Target: DUF4258 domain-containing protein

Target sequence: MDVILTDHARFEIQRRGIEEADIVAVINRPQQRIPSLKGRTILQSKYFDKTEGKEMLLRIIGKESPKQFIVITAYKTSKVEKYWVKEAKK

Starting binder sequence: SNSFDFSAIIFFDEFDRVMESGDKEKMKKFLKRMEEMIDEGELKFFSSEYADVMIEILREELQ

Every structure and outcome here reflects how a prediction model sees the interface, and none comes from a laboratory measurement.

## Variant 1

What happens when the binder takes F to L at position 15, E to D at position 56 and E to V at position 61?

Predicted binding is much weaker, so the starting sequence remains the working design. In helix 3, binder E61 forms a salt bridge with target K79 and hydrogen bonds with target K82 and Y83, whereas V61 only packs against the latter two. Losing those polar links may outweigh the bridge D56 gains to target R40.

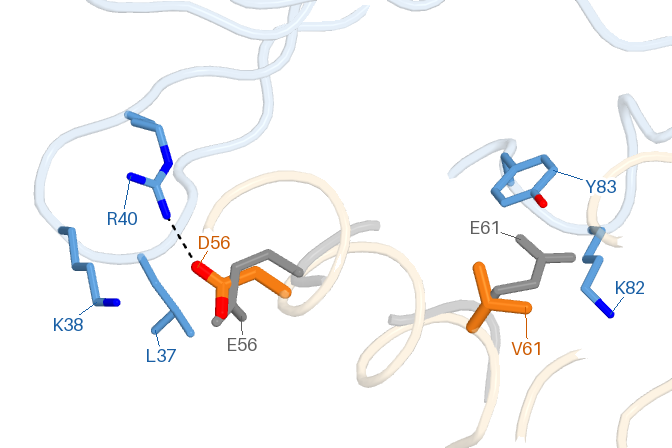
E to V at position 61 and E to D at position 56, with the old binder laid onto the new pose: old side chains gray, new ones orange, and target residues including R40, K82 and Y83 blue. In every panel, a dashed line is a polar contact in that particular model; the discussion ignores those that don't recur across predictions.

## Variant 2

How does the binder fare with I to V at position 9, F to Y at position 15, M to F at position 19 and E to Y at position 61?

The modelled interface improves, and all four edits enter the working design. In helix 1, F19 reaches target Y75, where M19 had no lasting contact. Y61 gives up the salt bridge but lies against target K79 and K82, while positions 9 and 15 keep similar contacts. Added aromatic packing is a plausible cause, though no edit is tested alone.

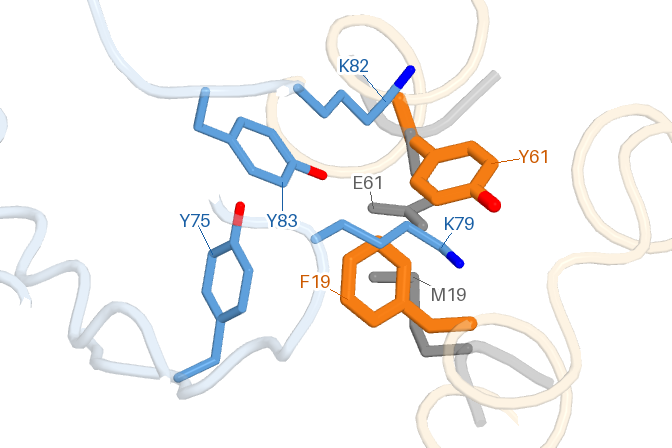
E to Y at position 61 and M to F at position 19, with target Y75, K79, K82 and Y83.

## Variant 3

What follows from F to Q at position 4, D to T at position 16 and F to T at position 46?

This variant ranks lower and is set aside. Neutral T16 cannot replace the salt bridge from binder D16 to target R16, and the small loop residue T46 only grazes target H8, which F46 packed against. Either loss could contribute.

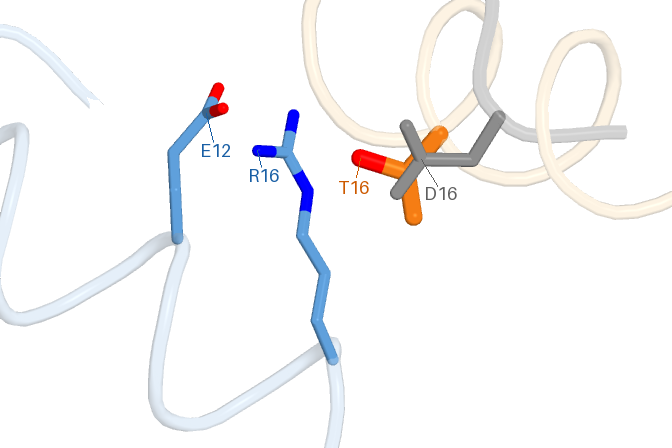
D to T at position 16, with target E12 and R16.

## Variant 4

What about F to L at position 4, D to A at position 16, F to Y at position 46 and E to D at position 56?

The edits are predicted to weaken binding, and none is kept. L4 gains packing against target H8 and F11, and Y46 still meets H8. However, A16 loses the bridge to target R16, and D56 no longer reaches target L37. As in variant 3, removing the acid at position 16 is a possible cost.

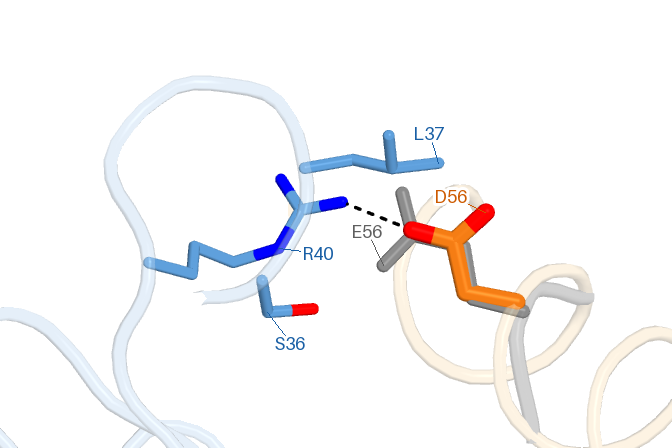
E to D at position 56, with target S36, L37 and R40.

## Variant 5

What is the effect of F to M at position 12, M to K at position 37 and D to K at position 39?

Predicted binding is about the same, and the working design stands. M12 preserves the packing of helix 1 against target F11 and E12, suggesting that a flexible hydrophobic chain can replace the ring. Both new lysines sit in helix 2 and make no persistent target contact.

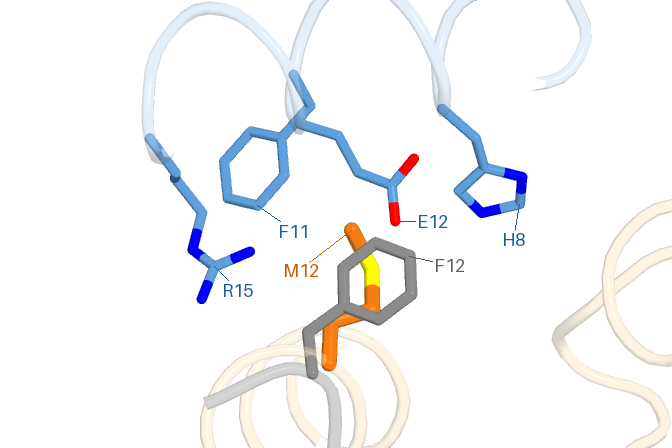
F to M at position 12, with target H8, F11, E12 and R15.

## Variant 6

How does the interface respond to D to E at position 16, E to Q at position 49 and Y to R at position 50?

The modelled interface deteriorates, so the edits are dropped. E16 still pairs with target R16, but uncharged Q49 forfeits the bridges to target R40 and K63. R50 gains a bridge to target E12 while losing the tyrosine's packing against target I72 and T73. The new charge pair apparently cannot offset these losses in helix 3.

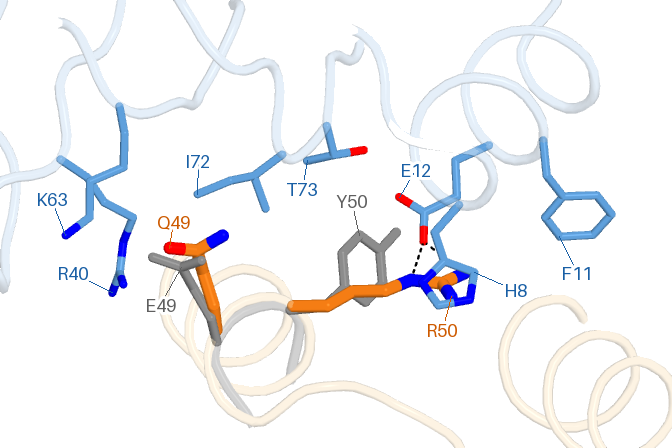
Y to R at position 50 and E to Q at position 49, with target E12, R40, K63, I72 and T73.

## Variant 7

What comes of F to A at position 6, F to M at position 12, M to I at position 27 and I to P at position 57?

The variant ranks far lower and is discarded. The contacts explain little: P57 still meets target Y75, and binder positions 6 and 27 stay off the interface. Proline lacks the backbone NH that a helix relies on, so it may distort helix 3. Shrinking F6 could also loosen the binder's own fold.

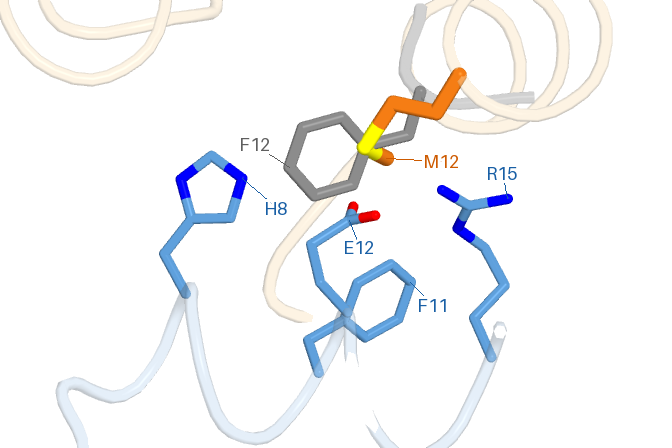
F to M at position 12, beside target H8, F11, E12 and R15.

## Variant 8

Where do F to I at position 12, E to A at position 56, E to R at position 60 and Y to R at position 61 lead?

Predicted binding is far weaker, and the working design is unchanged. The binder cannot be placed reliably, so only its old contacts offer clues. E56 and E60 paired with target R40 and R59. Removing both acids and adding arginines near this positively charged surface probably replaces attraction with repulsion.

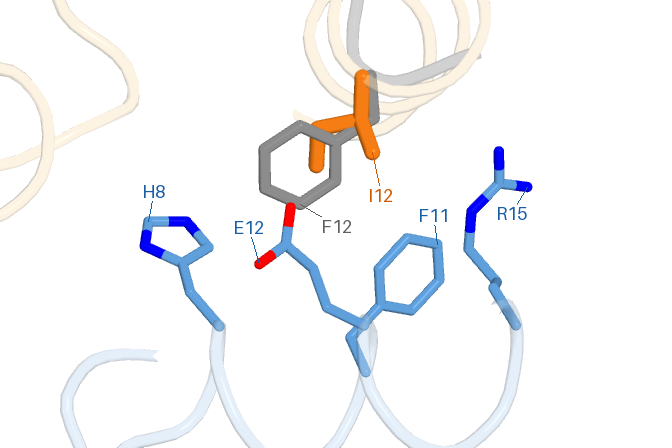
F to I at position 12, laid onto the earlier design's pose, with target F11, E12 and R15.

## Variant 9

What results from F to M at position 12, E to K at position 40 and E to D at position 56?

The ranking is essentially unchanged, and the edits are not adopted. M12 rests against target E12, and binder K40 stays off the interface. The shorter D56 loses target L37 but keeps the bridge to target R40, suggesting that charge matters more than length here.

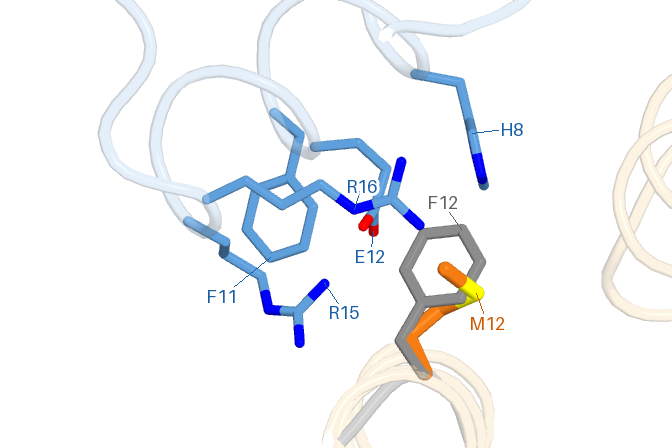
F to M at position 12, with target F11, E12, R15 and R16.

## Variant 10

What if the binder carries F to N at position 12, E to Y at position 49, I to W at position 57 and E to V at position 60?

The modelled interface deteriorates sharply, and nothing carries forward. No dependable binding arrangement emerges. The edits remove the acids that paired with target R40, K63 and R59, put a polar residue where binder F12 packed, and add bulk where I57 met target Y75. Their separate effects cannot be told apart.

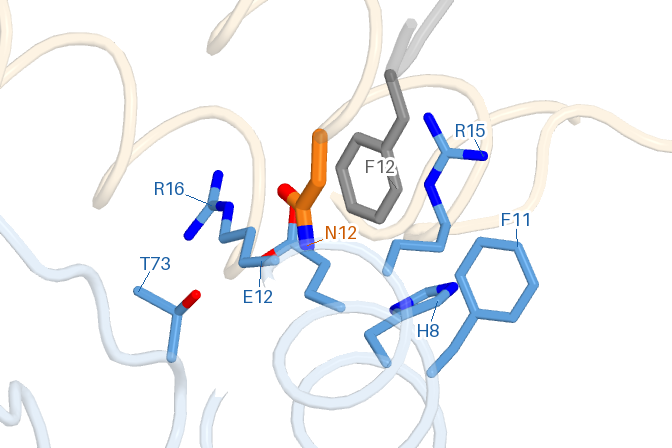
F to N at position 12, laid onto the earlier design's pose, with target F11, E12 and R15.

## Variant 11

How do F to L at position 45, Y to P at position 50 and E to D at position 56 play out?

They are predicted to weaken binding greatly and are left behind. The binder's placement becomes uncertain. Y50 had touched target H8, I72 and T73 and hydrogen bonded to target E12, a reach proline cannot match. Since D56 is tolerated in variant 9, suspicion falls on P50, though the loop edit may contribute.

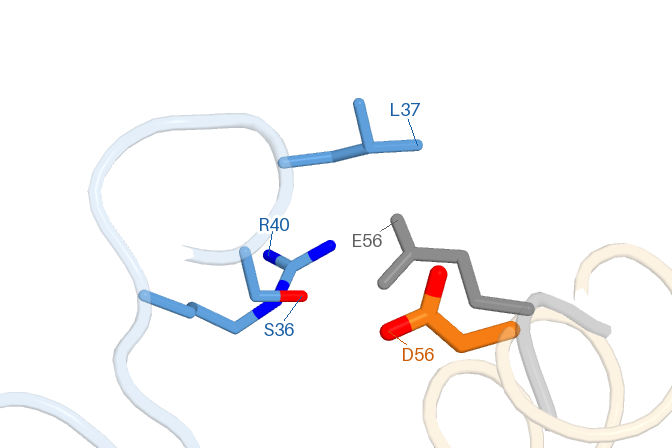
E to D at position 56, laid onto the earlier design's pose, with target S36, L37 and R40.

## Variant 12

What do V to L at position 9, D to W at position 52 and E to I at position 56 do?

This combination ranks far below the working design, which stays. The new contacts cannot be read with confidence. Binder D52 and E56 formed salt bridges with target K38 and R40, and hydrophobic replacements would likely leave those charges poorly partnered.

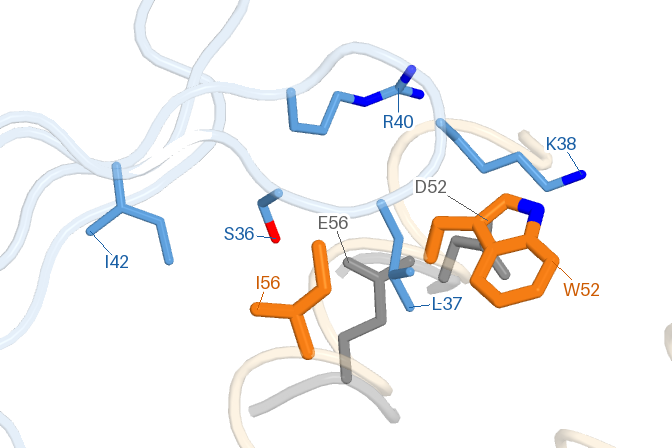
E to I at position 56 and D to W at position 52, with target L37, K38 and R40.

## Variant 13

What happens with F to W at position 12, F to E at position 19, S to N at position 47 and Y to Q at position 61?

Predicted binding is much weaker, so the set is dropped. The larger W12 only brushes target E12 and R15. E19 trades packing against target Y75 for polar links to target K79 and Y83, while Q61 hydrogen bonds to target K82. Polar groups must shed water to pair up, so these bonds may not repay the lost aromatic packing.

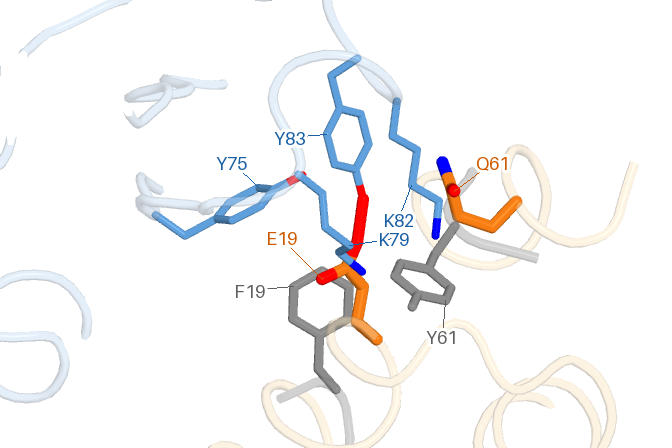
Y to Q at position 61 and F to E at position 19, with target Y75, K79, K82 and Y83.

## Variant 14

How does a variant with F to H at position 19, F to R at position 46, E to D at position 49 and Y to L at position 61 compare?

It ranks much lower and is not kept. H19 still meets target Y75, and D49 retains the bridges to target R40 and K63. R46 has only a glancing contact with target H8, and L61 loses target K79 and the backbone hydrogen bond to target K82. Reduced aromatic packing may matter, but the contacts do not fully explain so large a drop.

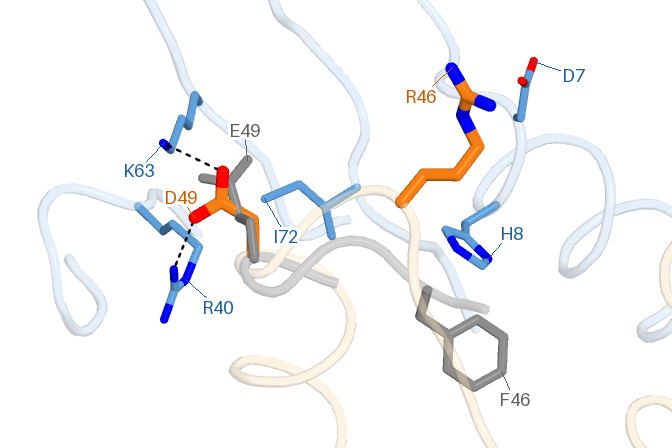
E to D at position 49 and F to R at position 46, with target D7, H8, R40, K63 and I72.

## Variant 15

What follows F to M at position 45, F to M at position 46, E to Q at position 56 and E to N at position 60?

The modelled interface deteriorates greatly, leaving the working design in place. The binder shifts, and both loop methionines merely skim target H8. Q56 and N60 lose the bridges to target R40 and R59, which suggests that polarity without negative charge is not enough there.

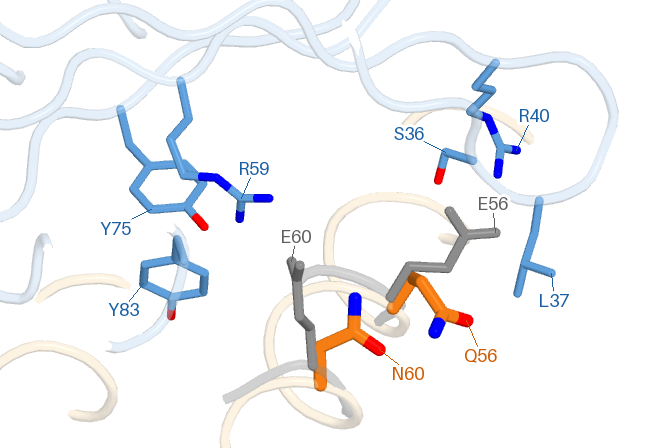
E to N at position 60 and E to Q at position 56, with target L37, R40, R59 and Y83.

## Variant 16

What is the outcome of D to A at position 16, E to R at position 49 and E to D at position 56?

Binding is predicted to be far weaker, and the edits are discarded. With no trustworthy placement, the new contacts are unknown. A16 removes the partner of target R16, while R49 would bring a positive charge up to target R40 and K63, probably repelling them.

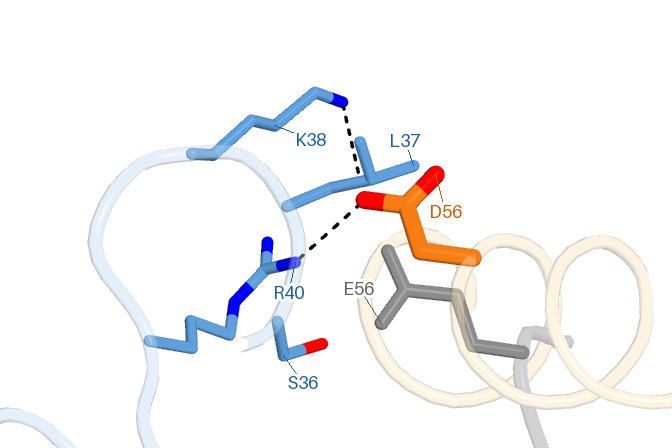
E to D at position 56, with target L37, K38 and R40.

## Variant 17

What comes of S to P at position 3, F to M at position 12 and E to K at position 40?

Predicted binding is stronger, and all three edits join the working design. S3 had no stable target contact, but P3 nestles against target D7, H8 and F11. M12 packs against target E12 and R15, while binder K40 remains off the interface.

Variant 9 shares the edits at positions 12 and 40 without a gain, which points to proline, although that variant also carries D56. In this loop, the proline ring may supply both rigidity and a packing surface.

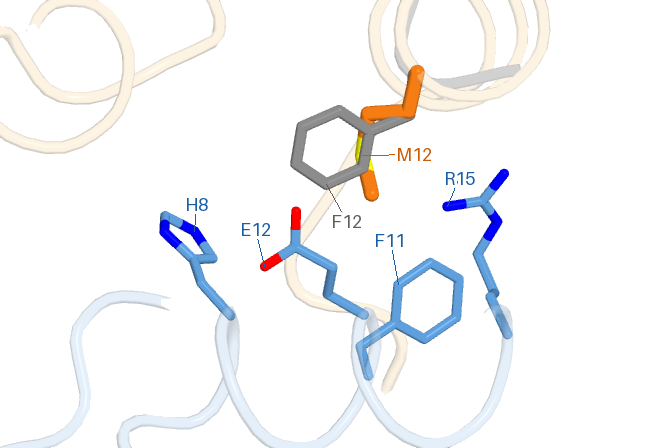
F to M at position 12, near target H8, F11, E12 and R15.

## Variant 18

How does the binder respond to N to V at position 2, M to I at position 12, F to Y at position 19 and E to V at position 60?

It ranks far lower, and none of these edits is retained. V2 and Y19 preserve packing against target F11 and Y75, respectively. V60 still touches target Y83 but cannot bridge to target R59, and binder I12 and D16 lose their hold on target R15. The missing acid is a likely contributor, consistent with variants 8, 10 and 15.

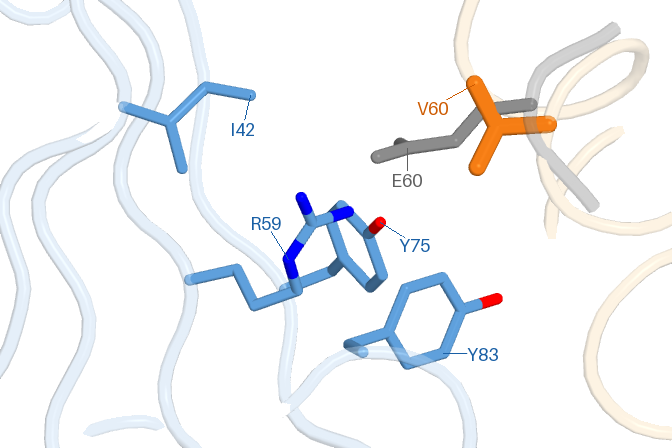
E to V at position 60, with target I42, R59, Y75 and Y83.

## Variant 19

What about F to M at position 4, Y to E at position 15, D to I at position 52 and E to Y at position 56?

The modelled interface deteriorates severely, so the working design stands. The prediction settles on no reliable arrangement. As in variant 12, the acids facing target K38 and R40 disappear together, a plausible shared cause.

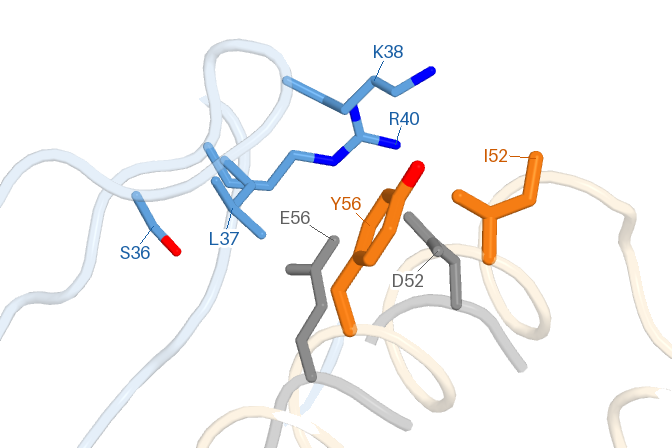
E to Y at position 56 and D to I at position 52, with target L37, K38 and R40.

## What the predictions favor

The best design overall is variant 17, which also carries the edits of variant 2 and has a confidently predicted interface.

Final binder sequence: SNPFDFSAVIFMDEYDRVFESGDKEKMKKFLKRMEEMIDKGELKFFSSEYADVMIEILREYLQ

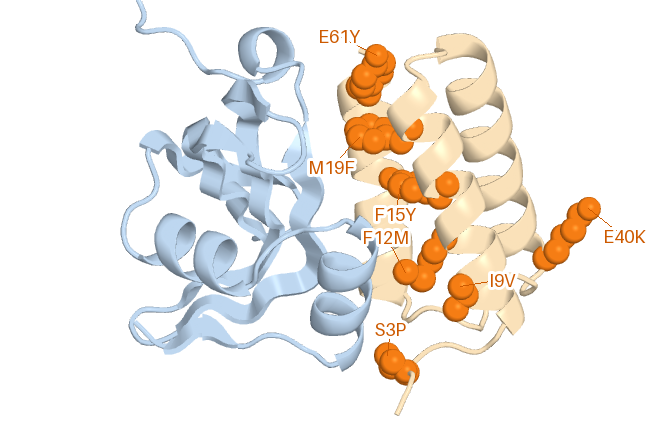
The whole final complex, with the target pale blue, the binder pale orange and side chains that differ from the start as orange spheres.

The predictions favor acids facing this target's arginines and lysines. On binder helix 3, E49 pairs with target R40 and K63, D52 with K38, E56 with R40, and E60 with R59. On helix 1, D13 and D16 meet target R15, and D16 also meets R16. Either acid appears acceptable at position 56.

Alongside these charges, the predictions favor hydrophobic and aromatic packing. Binder P3, F4 and V9 gather around target F11, and V53 sits against target I61 and I72. Binder F19 and I57 cover target Y75, while Y50 meets target E12 and Y61 lies along target K79 and K82. Position 12 accepts F or M.

The changes to avoid are neutralizing or reversing the interface acids, replacing the aromatics at positions 19, 50 and 61 with charged residues, and putting proline in helix 3. Because every variant combines several edits, these preferences for individual positions remain inferences.